User: Which surface does my minibinder cover on its target, an N-acetyltransferase domain-containing protein from Microbacteriaceae?

Target: MTDQTGDSGQTGDSGPEPTGNTVDVRDNPGEQRFEAWFGGELAGIAFYQLQAGQLTFTHTEVQPGFEGHGIGGALANGALTAARASGAPVVPLCPFIADYIRKHPAFLDLVPGPVQKRLEL

Starting binder: DEREFLLEIYEILSKELFKSFREEQYYKKRAGKNKELRRKYERAKRRYETIKRIKNEFIEAYILQ

In silico complex, binder last:
């Protein structure tokens, strides 16, 4: 039997540890934030508010000492990719995420038209 | 102007939220069964949750319209 359904559970914690030199972006929906892990350490977060199916990014920060490893870009890319997969419209109140979208307009279609106009995207 | 003032409040809440997040994480990682550290963790957790709620309510009331 090919195992097309064996990937649905999160009950088996077999070591989600990142492999050190890559940025692992995770959604933590219980805390309403995306987390960027680097070398087993929490290197950055993007807080969000999920309301009526809309994903509003409210604050993004990279921890001191993690500059130069692409943490912010990986965090933005991972969060926006997850939003696309979920079908949630995005409201980027966080300046970092808004600026990332300006530089990566493939994500612009996630932002509702009125929000694009308001934020000058 | 009023929009600039609201954005200033937004920035203050964002900074306090991240500061409280770091404090909560610091004690969460270290508390174990130590009573004093567990008390510090629970206080830090309450503060983090309070600031998160306040910021969410502020955004709903004044930013998202």
């Amino acid at each position: 039997m090919t195992d097309q359904t064996g990937d649905s559970g999160q009950t088996g914690d077999s070591g989600p540890e990142p492999t050190g030199n890559t940025v692992d972006v995770r959604d933590n929906p219980g805390e309403q934030r995306f987390e960027a892990w680097f070398g087993g350490e929490l290197a950055g977060i993007a807080f969000y508010q999920l309301q009526a199916g809309q994903l509003t990014f409210t604050h993004t920060e990279v921890q001191p000492g993690f500059e130069g490893h692409g943490i912010g870009g990986a965090l933005a890319n991972g969060a926006l990719t997850a939003a696309r997969a979920s079908g949630a419209p995005v409201v980027p109140l966080c300046p970092f995420i808004a600026d990332y979208i300006r530089k990566h307009p493939a994500f612009l279609d996630l932002v509702p038209g009125p929000v694009q106009k308001r934020l000058e995207l | 102007d009023e929009r600039e003032f609201l954005l200033e409040i937004y920035e203050i809440l964002s900074k306090e939220l991240f500061k409280s997040f770091r404090e909560e994480q610091y004690y969460k990682k270290r508390a174990g069964k130590n009573k004093e550290l567990r008390r510090k963790y629970e206080r830090a957790k309450r503060r983090y949750e309070t600031i998160k709620r306040i910021k969410n309510e502020f955004i709903e009331a004044y930013i998202l319209q």

Expert: Its two helices lie across the target's beta strands and neighboring loops. Binder L17, F18, F21 and Y48 cover a hydrophobic patch formed by target L42, I45 and F47. Binder Y48 and K52 engage the charges at target E31 and R33, while binder Y10, K55 and I59 gather around target T58. All structures and binding outcomes here are computed predictions, not measurements.

User: How does S14N/K45R stack up against the starting design?

Expert: Far ahead in predicted binding, so it becomes the parent for subsequent mutations. On the first helix, N14 rests against target H59 as serine does. On the second, R45 forms a salt bridge with target E31, where lysine has no steady contact. Binder R22 also gains contact with target P64. The added charge pairing is a plausible cause, though neither mutation is tested alone.

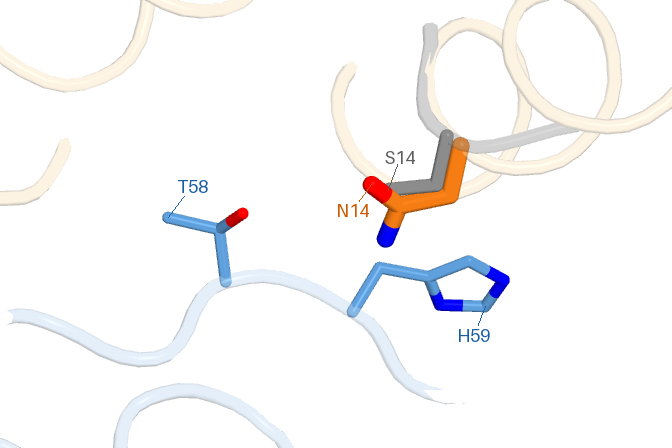
S14N beside target T58 and H59, with the old side chain gray, the new one orange and target residues blue. The close-ups each come from a single predicted structure, whose polar contacts are dashed; only those that persist from model to model count as bonds in the text.

User: Does F18W/I59Q improve binding?

Expert: No, it is a predicted regression. W18 keeps phenylalanine's contacts with target I45, E61 and Q63 and adds V62. Q59 trades packing against target T58 for a hydrogen bond to Q49, and binder Y10 loses its bond to the target T58 backbone. Loosening that region may outweigh the larger ring's reach.

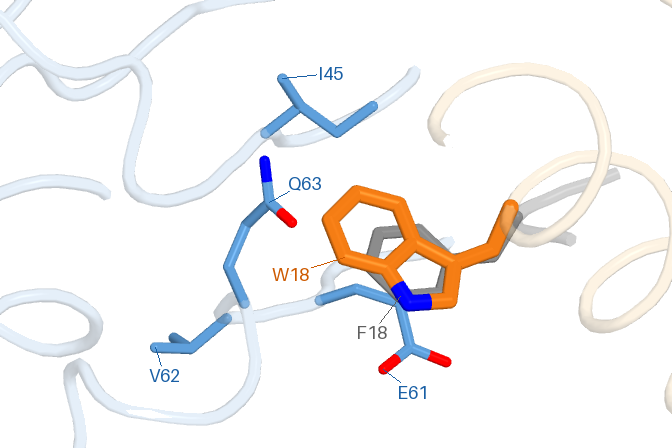
F18W with target I45, E61, V62 and Q63.

User: Does F21L/L64M outperform the parent?

Expert: No, it is predicted to underperform badly. L21 keeps target R33 and I45 but exchanges L42 for F47. In the binder's tail, M64 leaves target L93 and only grazes Q49, Q54 and T56. Binder E49 also sits near target E31, a like charge. Poorer hydrophobic coverage and repulsion could both contribute.

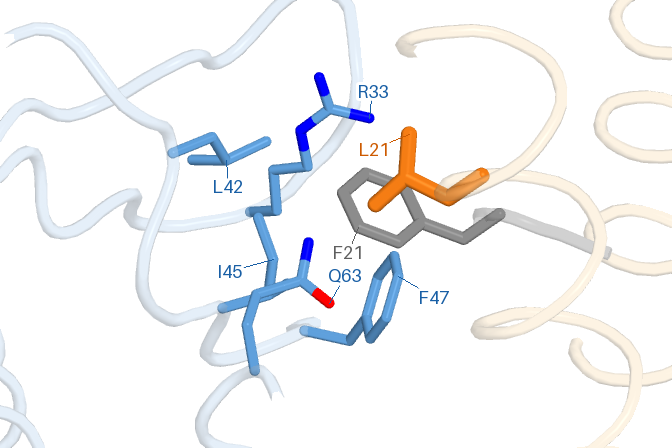
F21L among target R33, L42, I45, F47 and Q63.

User: Would I regret ordering N14D/K52R?

Expert: Probably; predicted binding gets much worse. D14 adds a hydrogen bond to target H59, and R52 preserves lysine's bonds to target E31. Despite gains elsewhere, binder K55 loses its bond to target T58, and binder F18 loses target Q63. A carboxylate may be costly to bury at position 14, but the contacts don't clearly explain so large a drop.

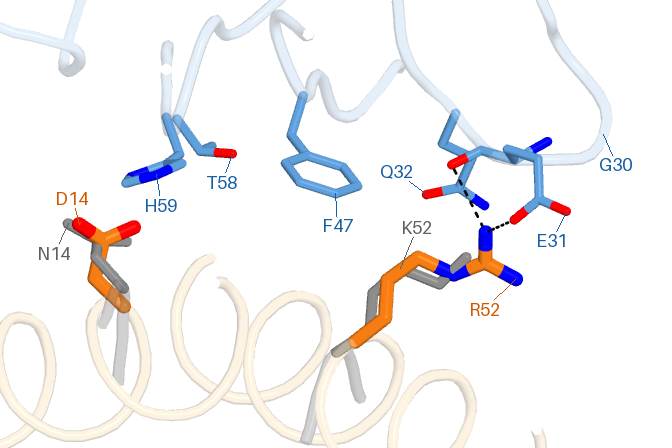
K52R and N14D with target G30, E31, Q32, F47, T58 and H59.

User: Where does F21L/K55R stand against the parent?

Expert: Far behind in modelled binding. R55 hydrogen-bonds to target T58 just as lysine does, while L21 again gives up target L42. Binder K52 also loses its bond to the target E31 backbone. Both leucine candidates fare poorly, suggesting that position 21 needs the broad aromatic ring, although each carries another mutation.

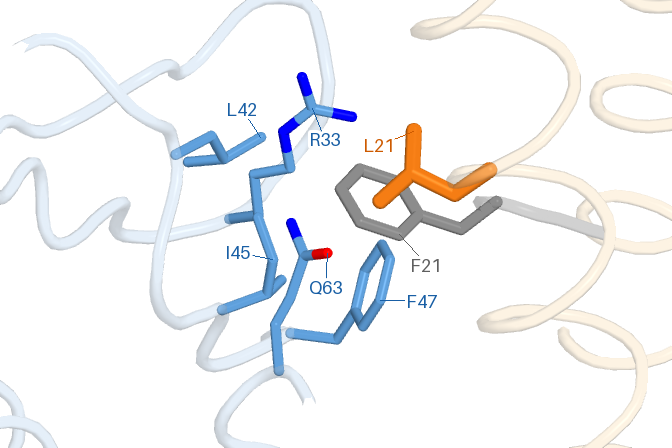
F21L beside target R33, L42, I45, F47 and Q63.

User: Is F18K/Y48I an improvement?

Expert: No, a large predicted regression, with no reliable placement on the target. In the parent, F18 lies against target I45, E61 and Q63, while Y48 bonds to target R33 and covers F47. Removing both rings probably strips away central packing, and isoleucine has no hydroxyl to replace tyrosine's.

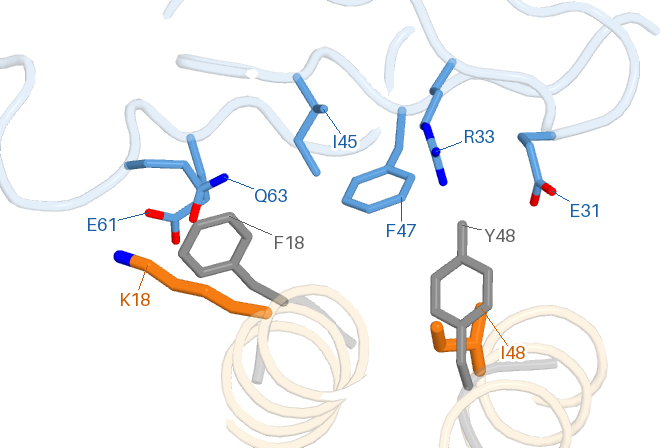
F18K and Y48I laid onto the parent's pose, with target E31, R33, I45, F47, E61 and Q63.

User: Does L17P/Y48V beat the parent?

Expert: No, it is expected to bind far less well, and its docking is uncertain. Both original side chains touch target F47. Proline likely disrupts the first helix because it lacks a backbone hydrogen-bond donor, while valine offers neither tyrosine's reach nor its bond to target R33.

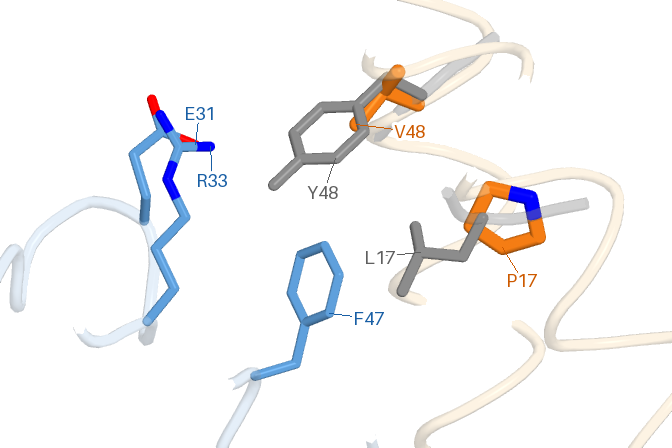
Y48V and L17P laid onto the parent's pose, near target E31, R33 and F47.

User: Is Y10F/I59T something I'd regret ordering?

Expert: No, it improves predicted binding and becomes the new parent. F10 gives up tyrosine's hydrogen bond to the target T58 backbone and settles against target T58 and L93. Binder N14 now bonds to that backbone instead. Position 59 shifts from target T58 to Q49, a reasonable neighbor for a small polar side chain. Asparagine may be taking over the polar role while the ring packs, but either mutation could supply the gain.

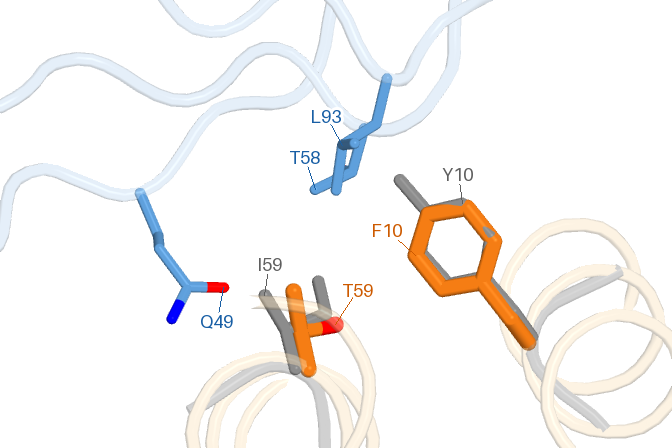
I59T and Y10F with target Q49, T58 and L93, the old binder laid onto the new pose.

User: How does L7Y/E60N compare with this parent?

Expert: Roughly level in predicted binding, so the parent stays. Y7 brushes target R118, where leucine has no steady partner. N60 turns a glancing contact with target Q49 into a hydrogen bond, but binder N56 loses its own bond there, and binder K55 loses packing against target T58. These changes may cancel.

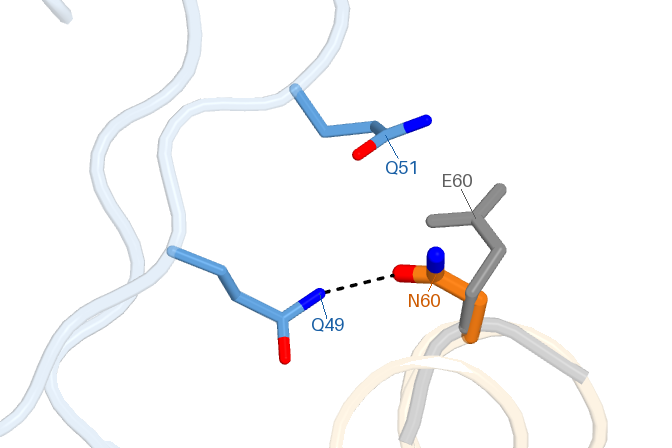
E60N beside target Q49 and Q51.

User: Does G32A/L64W represent an improvement?

Expert: No, computed binding regresses. Binder loop position 32 stays off the interface. W64 leaves target T56 and spreads over V91, L93, V115 and R118, but binder I63 loses target L93 and binder K55 loses packing against target T58. The bulky ring may displace useful contacts as it makes its own.

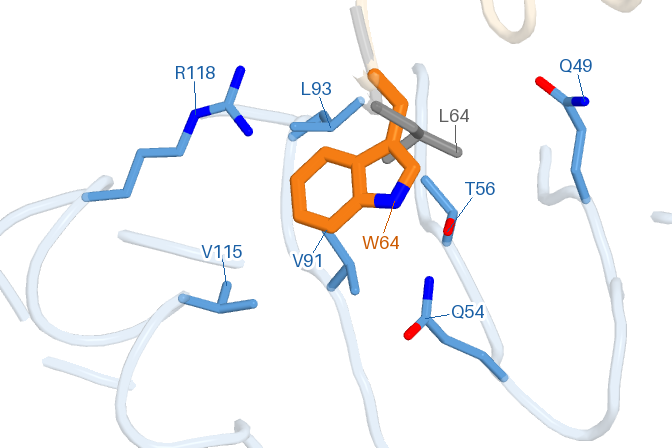
L64W with target Q49, Q54, T56, V91, L93, V115 and R118.

User: Does F10Y/F18H outperform the parent?

Expert: No, it underperforms by a wide predicted margin. Y10 reclaims the target T58 backbone, while its own packing and binder N14's bond there disappear. H18 hydrogen-bonds to target E61 but loses Q63. This fits tyrosine and asparagine competing for one backbone site, though the more polar ring at 18 may also hurt.

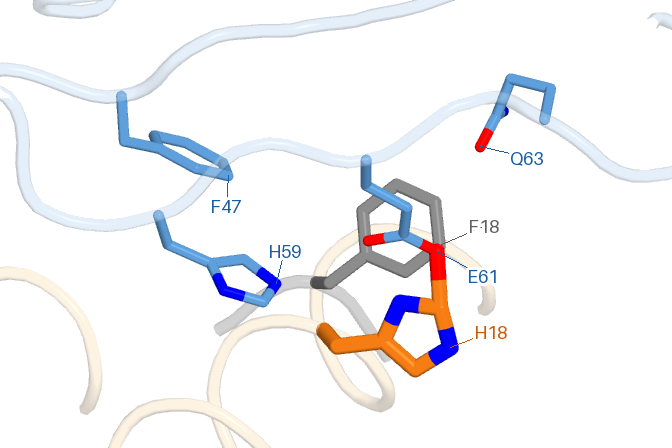
F18H near target F47, H59, E61 and Q63.

User: Would ordering L17F/T59G be cause for regret?

Expert: Probably; expected binding falls sharply. F17 touches target F47 as leucine does, while G59 loses target Q49. Binder N14 loses target T58 and H59, and binder F10 loses target L93. Extra bulk at 17 may shift the first helix, and flexible glycine may weaken the second.

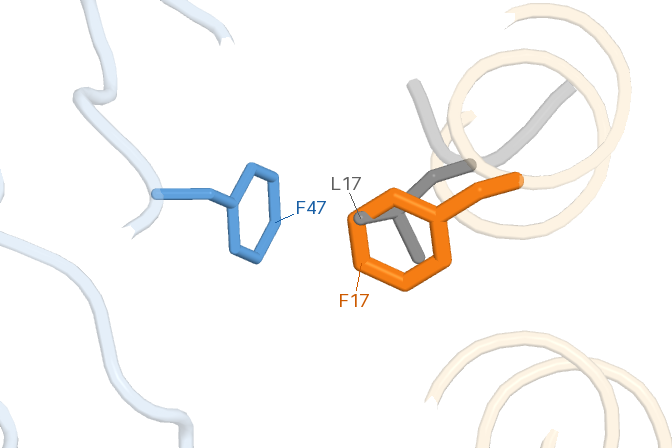
L17F against target F47.

User: How does K15F/E49N stack up?

Expert: Behind the parent in predicted binding. Neither position makes steady contact with the target before or after mutation. Binder K55 loses packing against target T58, but that also happens in the roughly level L7Y/E60N candidate, so the contacts leave this result unexplained.

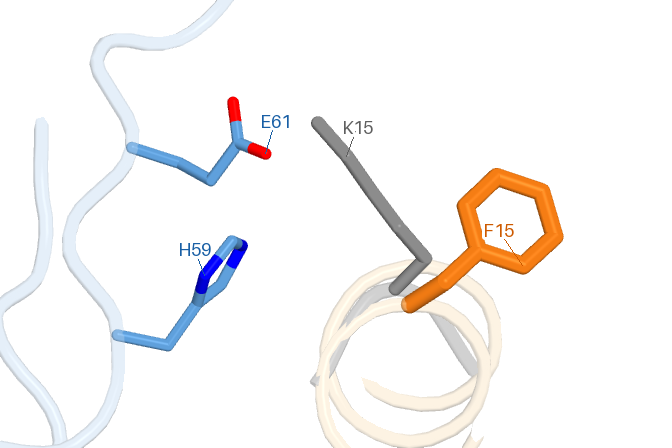
K15F with target H59 and E61.

User: Does F18P/N56D improve on the parent?

Expert: No, it is a severe predicted regression, without a dependable bound arrangement. The parent's F18 contacts target E61 and Q63, and its N56 engages target Q49. Proline removes the ring and probably distorts the helix, while aspartate brings a charge into the interface. Their effects can't be separated.

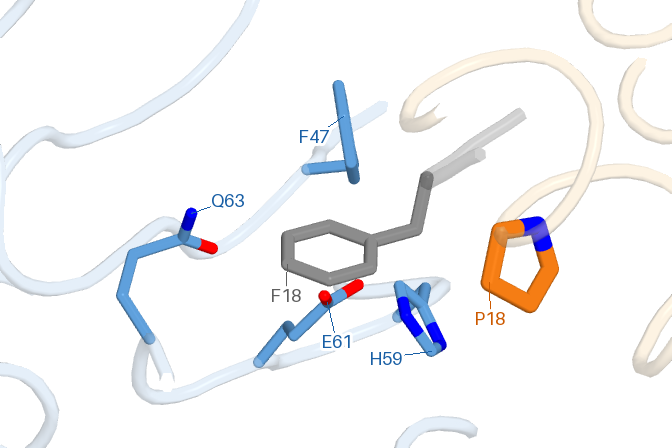
F18P with target F47, H59, E61 and Q63.

User: Does T59H/E60H do better than the parent?

Expert: No, its predicted binding is far worse, and its position on the target is unresolved. In the parent, T59 sits against target Q49, and E60 skims target Q49 and Q51. Adjacent histidine rings may crowd this strand, but there are no trustworthy new contacts to confirm that.

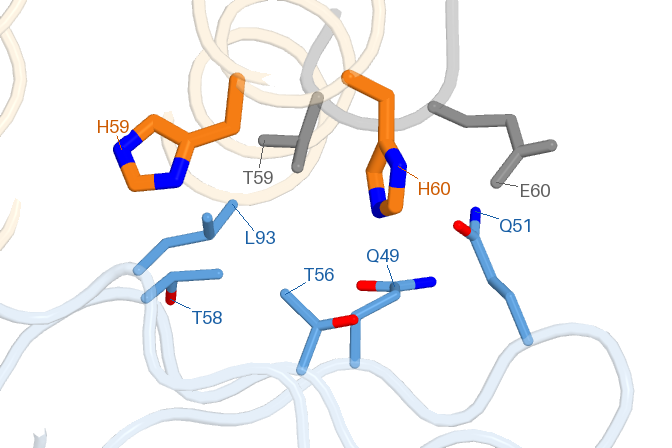
T59H and E60H with target Q49, Q51, T56, T58 and L93.

User: Would I regret choosing F18L/Y48V?

Expert: Probably; modelled binding is much weaker, and the binder sits differently. L18 touches target P95 instead of E61 and Q63. V48 has no steady partner, whereas tyrosine bonds to target E31 and R33 and covers F47. Together, the two aromatics seem to help set the binder's orientation.

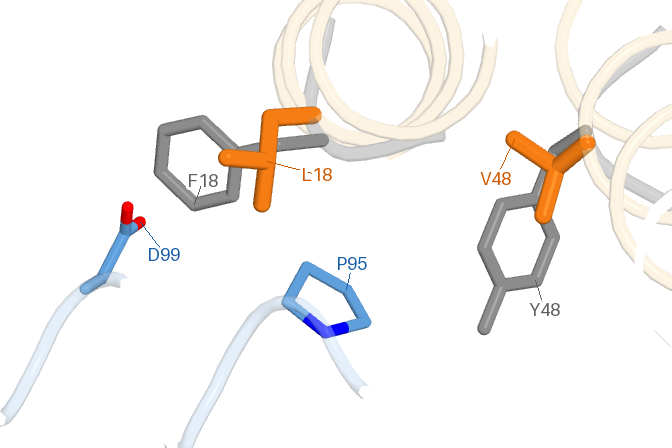
F18L and Y48V with target P95 and D99, the old binder laid onto the new pose.

User: How does F18R/T59I measure up?

Expert: Far behind the parent in predicted binding. R18 touches target E61 without forming a salt bridge and loses Q63, while I59 moves from target Q49 back to T58. Binder R22 does pair with target E61, yet that doesn't rescue the candidate. A flexible charged chain may be a poor substitute for phenylalanine, though isoleucine could share the blame.

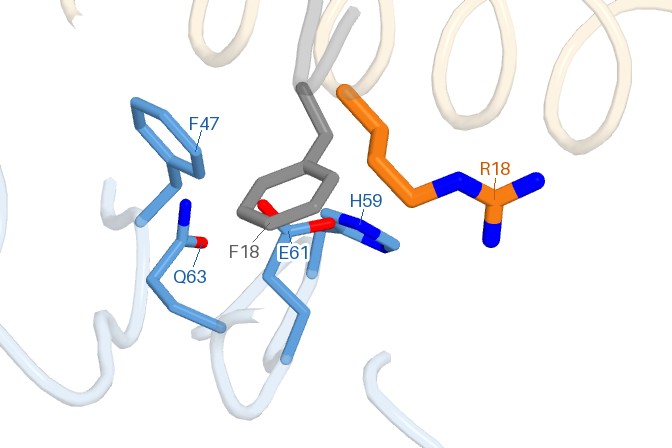
F18R beside target F47, H59, E61 and Q63.

User: Which design comes out best, and what does this target want?

Expert: The best carries Y10F/S14N/K45R/I59T, with a confidently modelled interface and far better predicted binding than the start.

Its sequence: DEREFLLEIFEILNKELFKSFREEQYYKKRAGKNKELRRKYERARRRYETIKRIKNEFTEAYILQ

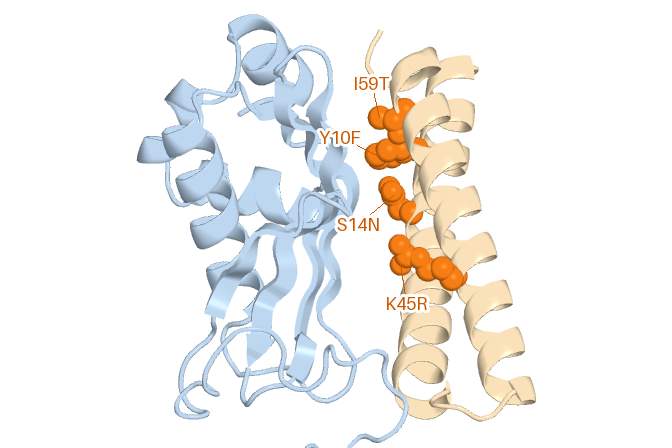
The whole final complex, with the target pale blue, the binder pale orange and side chains that differ from the start as orange spheres.

The predictions favor a hydrophobic center: binder L17 against target F47, binder F21 across target R33, L42, I45 and F47, and binder F18 against target E61 and Q63. Every candidate replacing F18 falls behind, although mutations always come in pairs, so individual preferences remain inferences. Tyrosine suits binder position 48, combining ring packing with hydrogen bonds to target E31 and R33, while positive side chains at binder 45 and 52 complement target E31.

Around target T58, they favor phenylalanine at binder position 10, a neutral hydrogen-bonding asparagine at 14 and the retained lysine at 55, with a compact threonine at 59 beside target Q49. They argue against proline or glycine at helical contact positions, smaller replacements for the central aromatics, a negative charge at binder 14, and bulky rings at binder 59 or 64. An added contact is worth judging by what it displaces.